Researcher: A lysine stands among the leucines and valines of a helical surface on our target, a MerR family transcriptional regulator from Sporosarcina.

The target sequence is: MGKDKLRIGELADIAGVSKRTIDYYTNLNLLKPSRSDTGYRLFELSDVEQLDKISHLKGKGFSLEEINEKLAFPDTSEQVLEKALLVKSNLQELLVLLKRAERENSSIKESITHDTLPVIQALLQLLV

The starting minibinder, 79 residues long, is: MNAAIEKSTLFDIIEIGRDLMLTVLRIMAPESLKPKYQKRLDSYRGRIKKARAANDLDEVTAVFKEALAYFDEQTALLQ

Here is the predicted structure of the unmutated complex.
Amino acid sequence: MGKDKLRIGELADIAGVSKRTIDYYTNLNLLKPSRSDTGYRLFELSDVEQLDKISHLKGKGFSLEEINEKLAFPDTSEQVLEKALLVKSNLQELLVLLKRAERENSSIKESITHDTLPVIQALLQLLV
Amino acid sequence: MNAAIEKSTLFDIIEIGRDLMLTVLRIMAPESLKPKYQKRLDSYRGRIKKARAANDLDEVTAVFKEALAYFDEQTALLQ
Repeated sequence: MGKDKLRIGELADIAGVSKRTIDYYTNLNLLKPSRSDTGYRLFELSDVEQLDKISHLKGKGFSLEEINEKLAFPDTSEQVLEKALLVKSNLQELLVLLKRAERENSSIKESITHDTLPVIQALLQLLV
Repeated sequence: MNAAIEKSTLFDIIEIGRDLMLTVLRIMAPESLKPKYQKRLDSYRGRIKKARAANDLDEVTAVFKEALAYFDEQTALLQ
């Protein structure tokens, strides 16, 4: 499907932030989108995790300059946070892939549910 | 870390989990059962949305546990 990329509106919806915030962070090089052939910006699902890290550090009172440095040279506590936020981002990516799978033929859908359902069930139990 | 920030992240993860359950049931279900599952899961979605708007983590968690029990039961029947 070639839709690993997100337009700015899709990223904003997933990450729960405004397009203006995404523009601002892009201008500050905290986000680094690619461009489509027609010039609109393309973001990755990994940018959701980046936005989450920025939001967390802002909540602690760090300036954006301090945040940029901490993202470049994280201490151990920041590395733990990064890994925790990557787990959340991977759950979101799994959801995106499953939504794509709804449109597949029966053979593919059966294979996905057979191979993946027990793992999904186990993961969901960790949330309680 | 601000408590409001922590709750927002937990609510986000719970809502992703809810949507995973809905999507898996829609993949597994025959067409005749999809409206039934959609209605049940929309009810859970509405209750979680209402509880999140009230910042009520205990209620969000309780509704999620109900939804997960239903999901486990129905996926077992569909296999």

How do they meet?

Modeller: Every structure and binding outcome here is a computational prediction, not a measurement. That lysine, target K88, forms a salt bridge with binder D12. The binder's first helix continues along target L91, L94, L95 and L98 to a salt bridge between binder R26 and target E102. Its third helix lies against target L117, L124, L127 and V128. Each variant is compared with the template, meaning the best design so far.

Researcher: What does D12→I/D72→E do to the binder?

Modeller: Predicted affinity is lower, and the variant has no reliable pose. Isoleucine cannot keep the salt bridge to target K88, and the longer glutamate may disturb the hydrogen bond from binder D72 to target Q125. Either swap could be responsible.

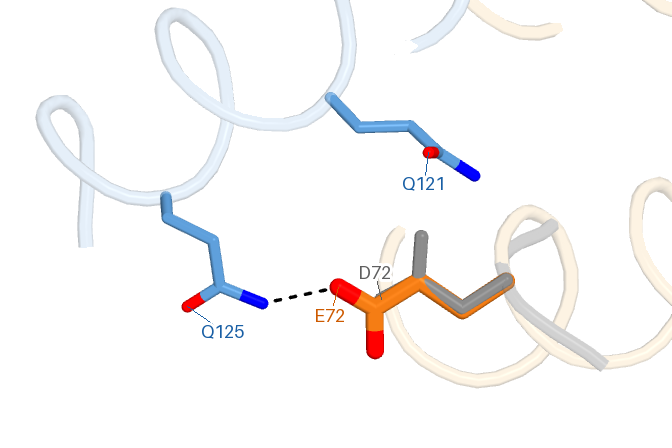
D72→E near target Q121 and Q125, with the old side chain gray, the new one orange and target residues blue. Only one of the repeated predictions is pictured each time, with dashes for its possible hydrogen bonds; only those that persist from model to model count as bonds in the text.

Researcher: And L68→H, in the third helix?

Modeller: Predicted affinity is about the same. Histidine rests against target L124, Q125 and V128, as leucine does. Binder F71 loses target L117 and binder D72 loses its hydrogen bond, apparently at little cost. The template stays.

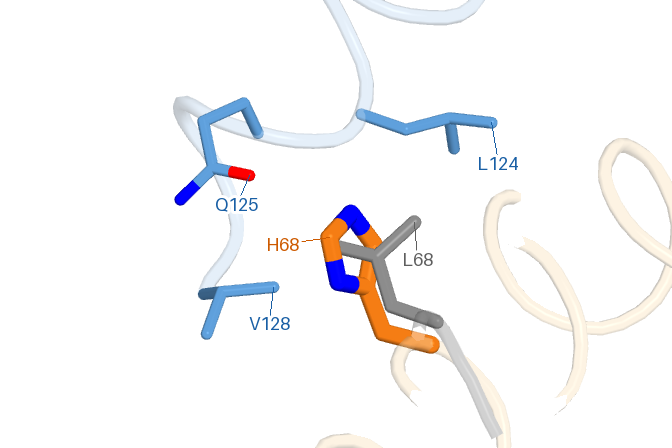
L68→H beside target L124, Q125 and V128.

Researcher: What about D19→F, in the first helix?

Modeller: The variant is expected to bind about as well as the template, which keeps D19. Both side chains touch target L95, while binder L68 loses target V128. A ring seems a natural partner for leucine, but it reaches nothing new.

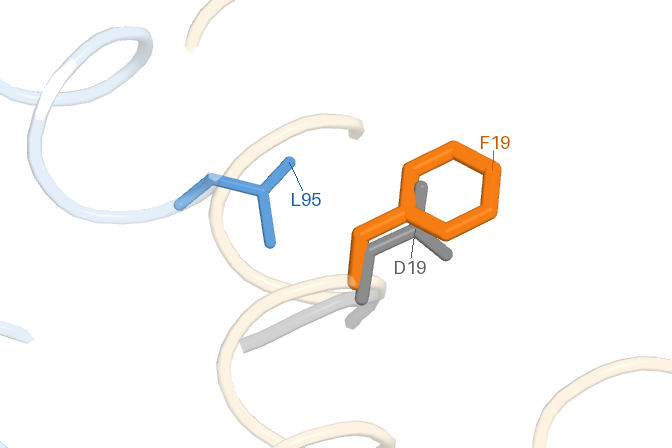
D19→F beside target L95.

Researcher: How does D12→I/I27→L fare?

Modeller: It is expected to be a much weaker binder, and its placement is uncertain. Besides giving up the salt bridge, it reshapes binder I27, which sits against target L98, E102 and K109. Leucine is similarly hydrophobic but branches differently, which may matter here, though that swap is not isolated.

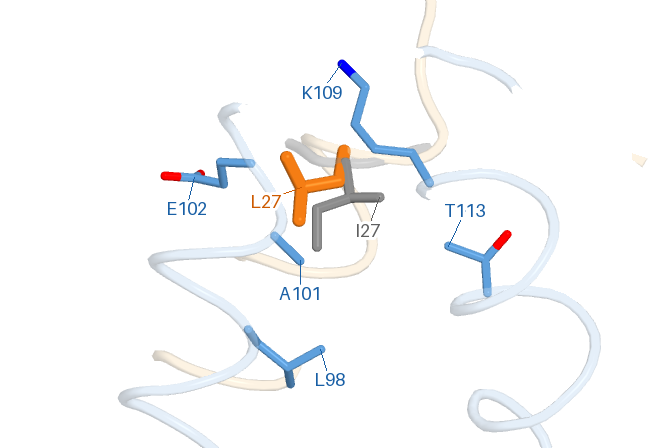
I27→L, laid onto the template's pose, near target L98, E102 and K109.

Researcher: And M21→F/I27→N?

Modeller: Predicted affinity is far lower, with no dependable pose. In the template, binder M21 meets target L124, where a rigid ring might crowd the interface. Asparagine at binder position 27 would also put a polar amide beside target L98.

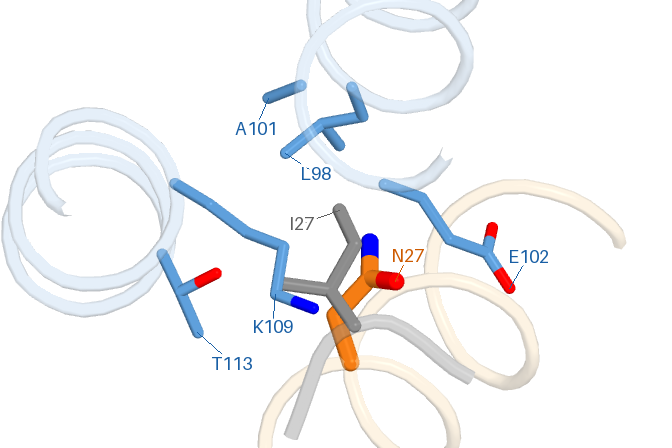
I27→N near target L98, A101, E102 and K109.

Researcher: What happens with A53→S?

Modeller: Predicted affinity hardly moves. This position is in the binder's second helix, and neither alanine nor serine keeps in contact with the target. The swap is not carried forward.

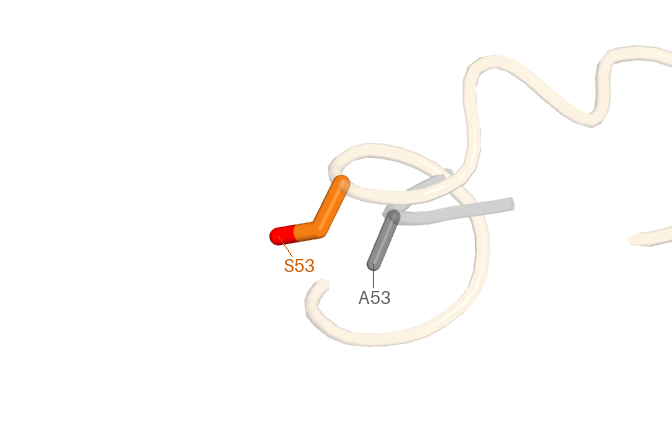
A53→S, with no target residue close enough to draw.

Researcher: What of F71→I/Q79→R?

Modeller: A much weaker binder is expected, with no trustworthy pose. The ring of binder F71 spans target L117 and L124, a gap isoleucine may be too short to cover. Binder Q79, at the chain's end, only grazes target L117, so I suspect the lost ring, without excluding the arginine.

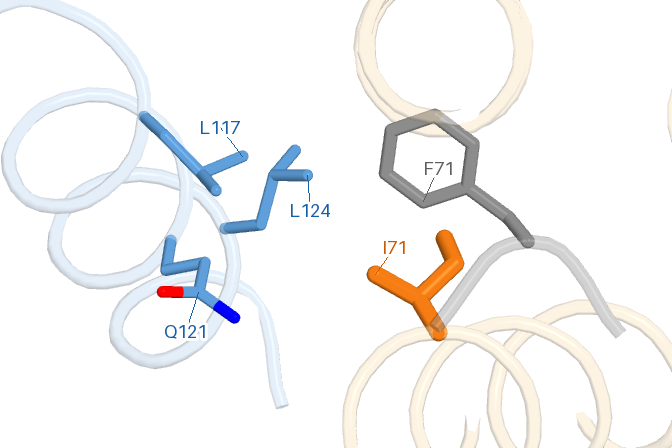
F71→I beside target L117, Q121 and L124.

Researcher: And L20→F by itself?

Modeller: Predicted affinity is far lower. Binder L20 nestles against target L94 and L95 in the middle of the interface, and with phenylalanine the binder cannot be placed reliably. Both residues are hydrophobic, so the ring's size or shape is the likely problem.

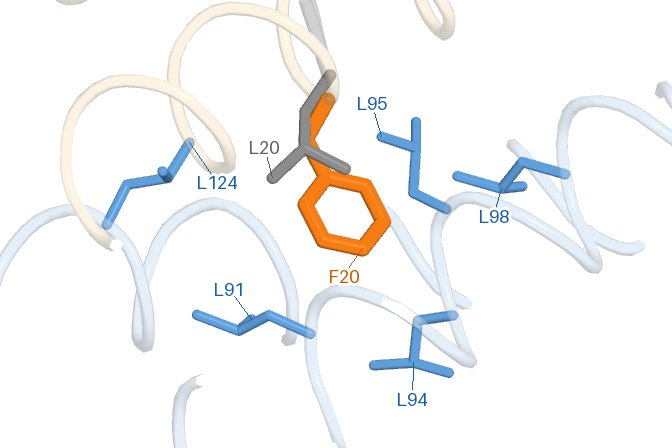
L20→F among target L91, L94, L95, L98 and L124.

Researcher: How about M1→Y/L68→F?

Modeller: Predicted affinity is essentially unchanged, so the template stands. Binder M1 rests on target H56, which tyrosine only brushes. Binder F68 keeps leucine's contacts with target L124, Q125 and V128, suggesting room for a ring there. The hydrogen bond from binder D72 disappears again.

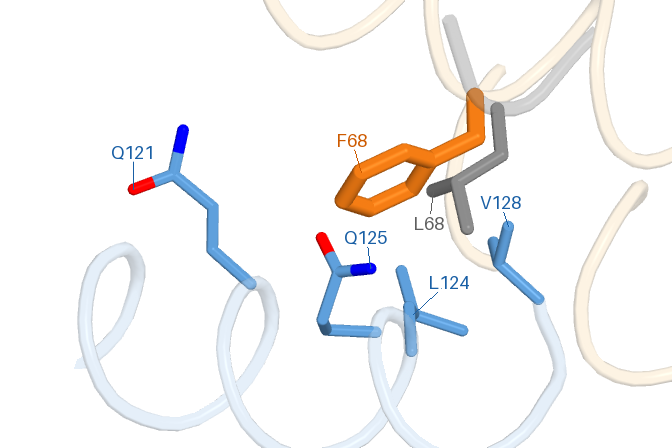
L68→F near target Q121, L124, Q125 and V128.

Researcher: What does K65→I do?

Modeller: It is expected to be neither a stronger nor a weaker binder, and is not kept. Either side chain touches target V128 from the third helix. Lysine's hydrocarbon stem probably already supplies what isoleucine offers.

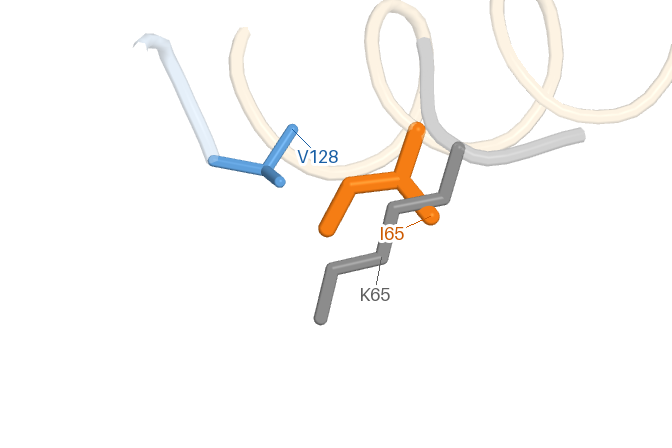
K65→I beside target V128.

Researcher: And the neighbouring swaps I16→V/G17→Q?

Modeller: Predicted affinity is lower, and the pose is unresolved. Binder I16 lies on target L91 and Q92, and valine has less reach. Binder G17 skims target L124 and L127, where glutamine may lack room. The two effects cannot be separated.

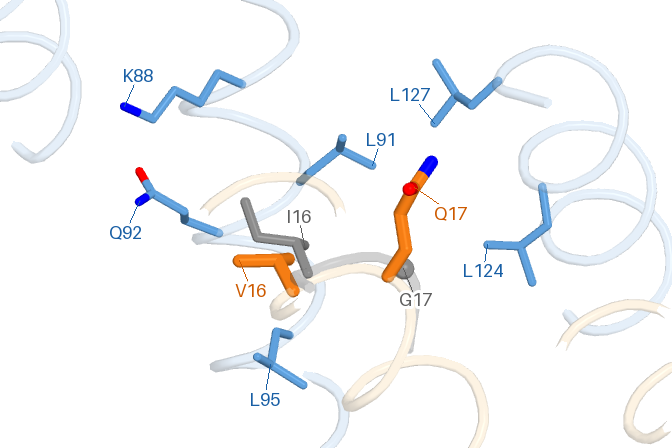
I16→V/G17→Q near target L91, Q92, L124 and L127.

Researcher: What about D12→M/F71→M?

Modeller: This pair gives a far lower predicted affinity and no convincing pose. Methionine offers neither the charge that pairs with target K88 nor the flat ring that covers target L117 and L124. Both losses may contribute.

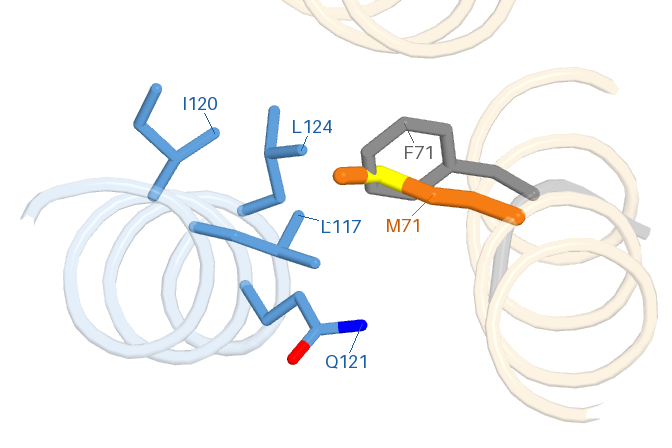
F71→M, laid onto the template's pose, near target L117, I120, Q121 and L124.

Researcher: And I27→Y/L68→T?

Modeller: The variant is expected to be a much weaker binder, and its contacts are too uncertain to read. Tyrosine may be too bulky beside target L98, E102 and K109, while small, polar threonine may cover target L124 and V128 poorly.

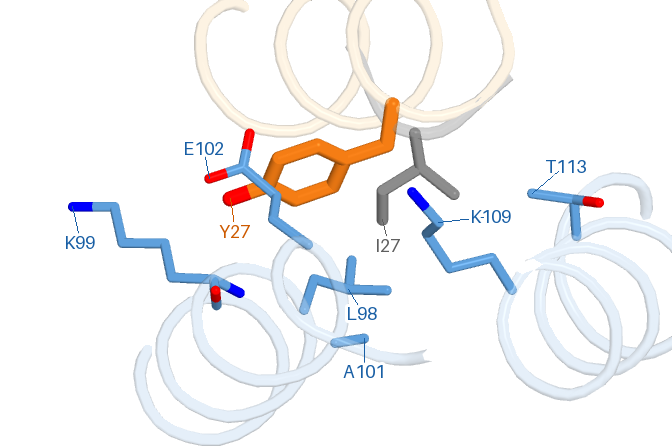
I27→Y, laid onto the template's pose, near target L98, E102 and K109.

Researcher: How does I5→R fare?

Modeller: Predicted affinity is higher, and this variant becomes the template. Binder I5, early in the first helix, only brushes target G59, and arginine has no consistent partner. A charged residue may suit an exposed position, but the contacts do not explain the gain.

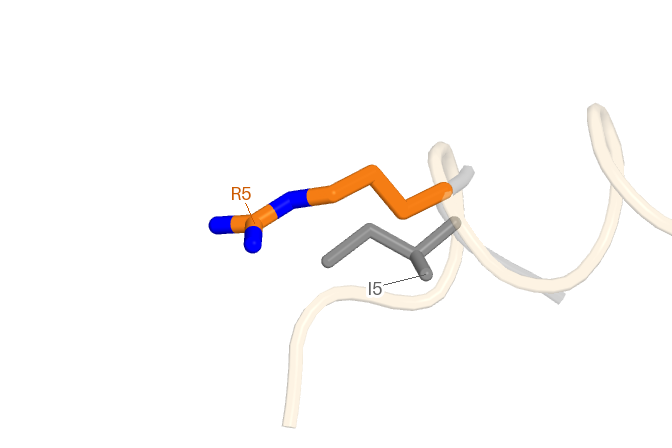
I5→R, with the old binder laid onto the new pose and no target residue close enough to draw.

Researcher: What about M1→S/E6→L?

Modeller: A much stronger binder is expected, and both swaps join R5 in the template. Beforehand, binder M1 and E6 both lean on target L81. Serine lets go, while leucine covers target V80 and L81, and binder T9 gains contact with target K88. Replacing a charge with leucine plausibly suits this hydrophobic patch, though serine may contribute too.

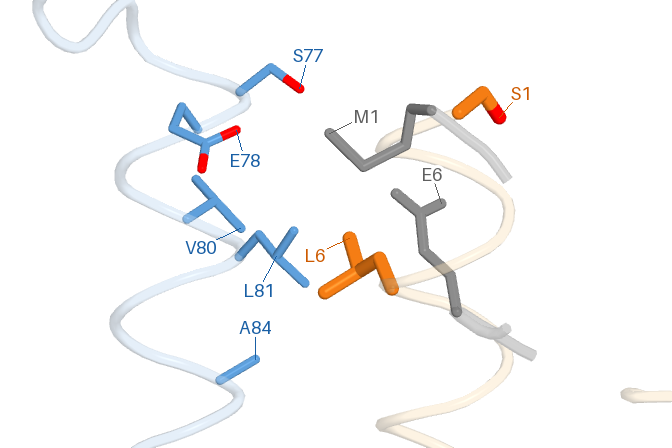
M1→S/E6→L near target S77, V80, L81 and A84.

Researcher: And F64→W/D72→H?

Modeller: Predicted affinity is lower, so neither is kept. Tryptophan retains phenylalanine's contacts with target L127 and V128 and adds L124. Histidine settles against target Q121, whereas binder D72 in this template only grazes Q121 and Q125. The added contacts do not explain the decline, although crowding is possible.

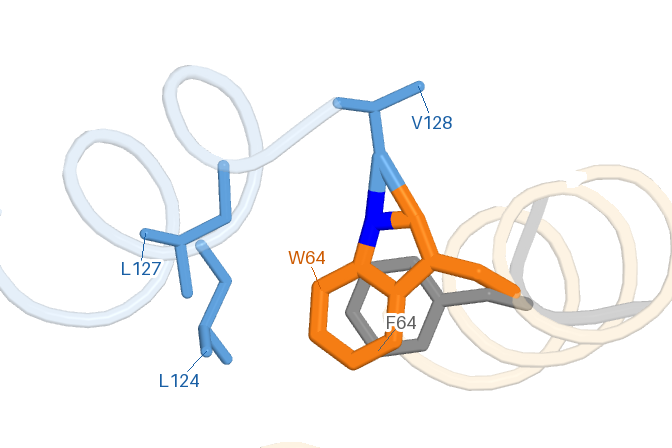
F64→W beside target L124, L127 and V128.

Researcher: What happens with L20→I/D72→N?

Modeller: This variant is expected to be a stronger binder and becomes the template. Binder I20 keeps target L94 and L95 and also reaches L91, L98 and L124, while binder N72 merely skims target Q121. Isoleucine may fit this leucine cluster better than either leucine or bulky phenylalanine, but removing the charge at binder position 72 could also help.

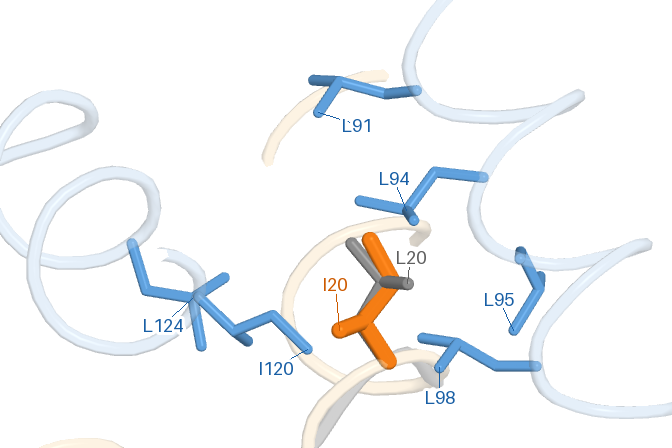
L20→I among target L91, L94, L95, L98, I120 and L124.

Researcher: Which design is best overall?

Modeller: The one carrying M1→S/I5→R/E6→L/L20→I/D72→N. Its predicted affinity is far higher than the starting design's, and its interface is modelled with confidence.

Its sequence is: SNAARLKSTLFDIIEIGRDIMLTVLRIMAPESLKPKYQKRLDSYRGRIKKARAANDLDEVTAVFKEALAYFNEQTALLQ

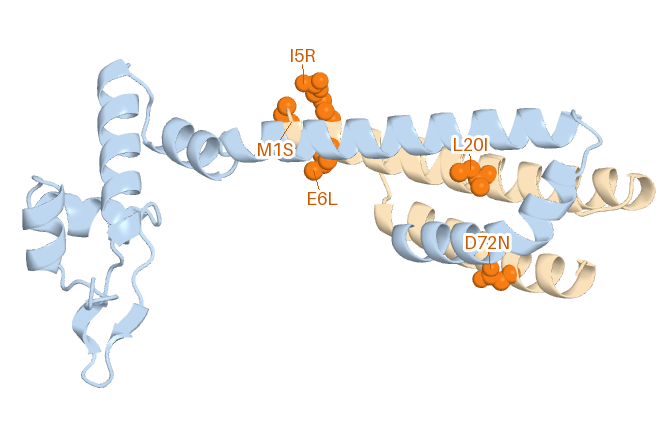
The final complex, with the target pale blue, the binder pale orange and side chains that differ from the start as orange spheres.

Researcher: So what does this target want from a binder?

Modeller: The predictions favor a long hydrophobic stripe on the binder's first helix: L6 against target V80 and L81, I13 and I16 around target L91, I20 in the leucine cluster, and I27 against target L98. Complementary charges border it, with binder D12 facing target K88 and binder R26 facing target E102. On the third helix, they favor binder F64 against target L127 and V128, and binder F71 across target L117 and L124. Binder positions 19, 53 and 65 tolerate the swaps tried, and position 68 accepts leucine, histidine or phenylalanine.

The clearest thing to avoid is phenylalanine at binder position 20. Predicted affinity is also lower in every variant that replaces binder D12, I16, G17, M21, I27, F64 or F71, although those swaps all come in pairs, so individual blame is uncertain. Overall, the predictions favor hydrophobic side chains shaped to their sites over added bulk.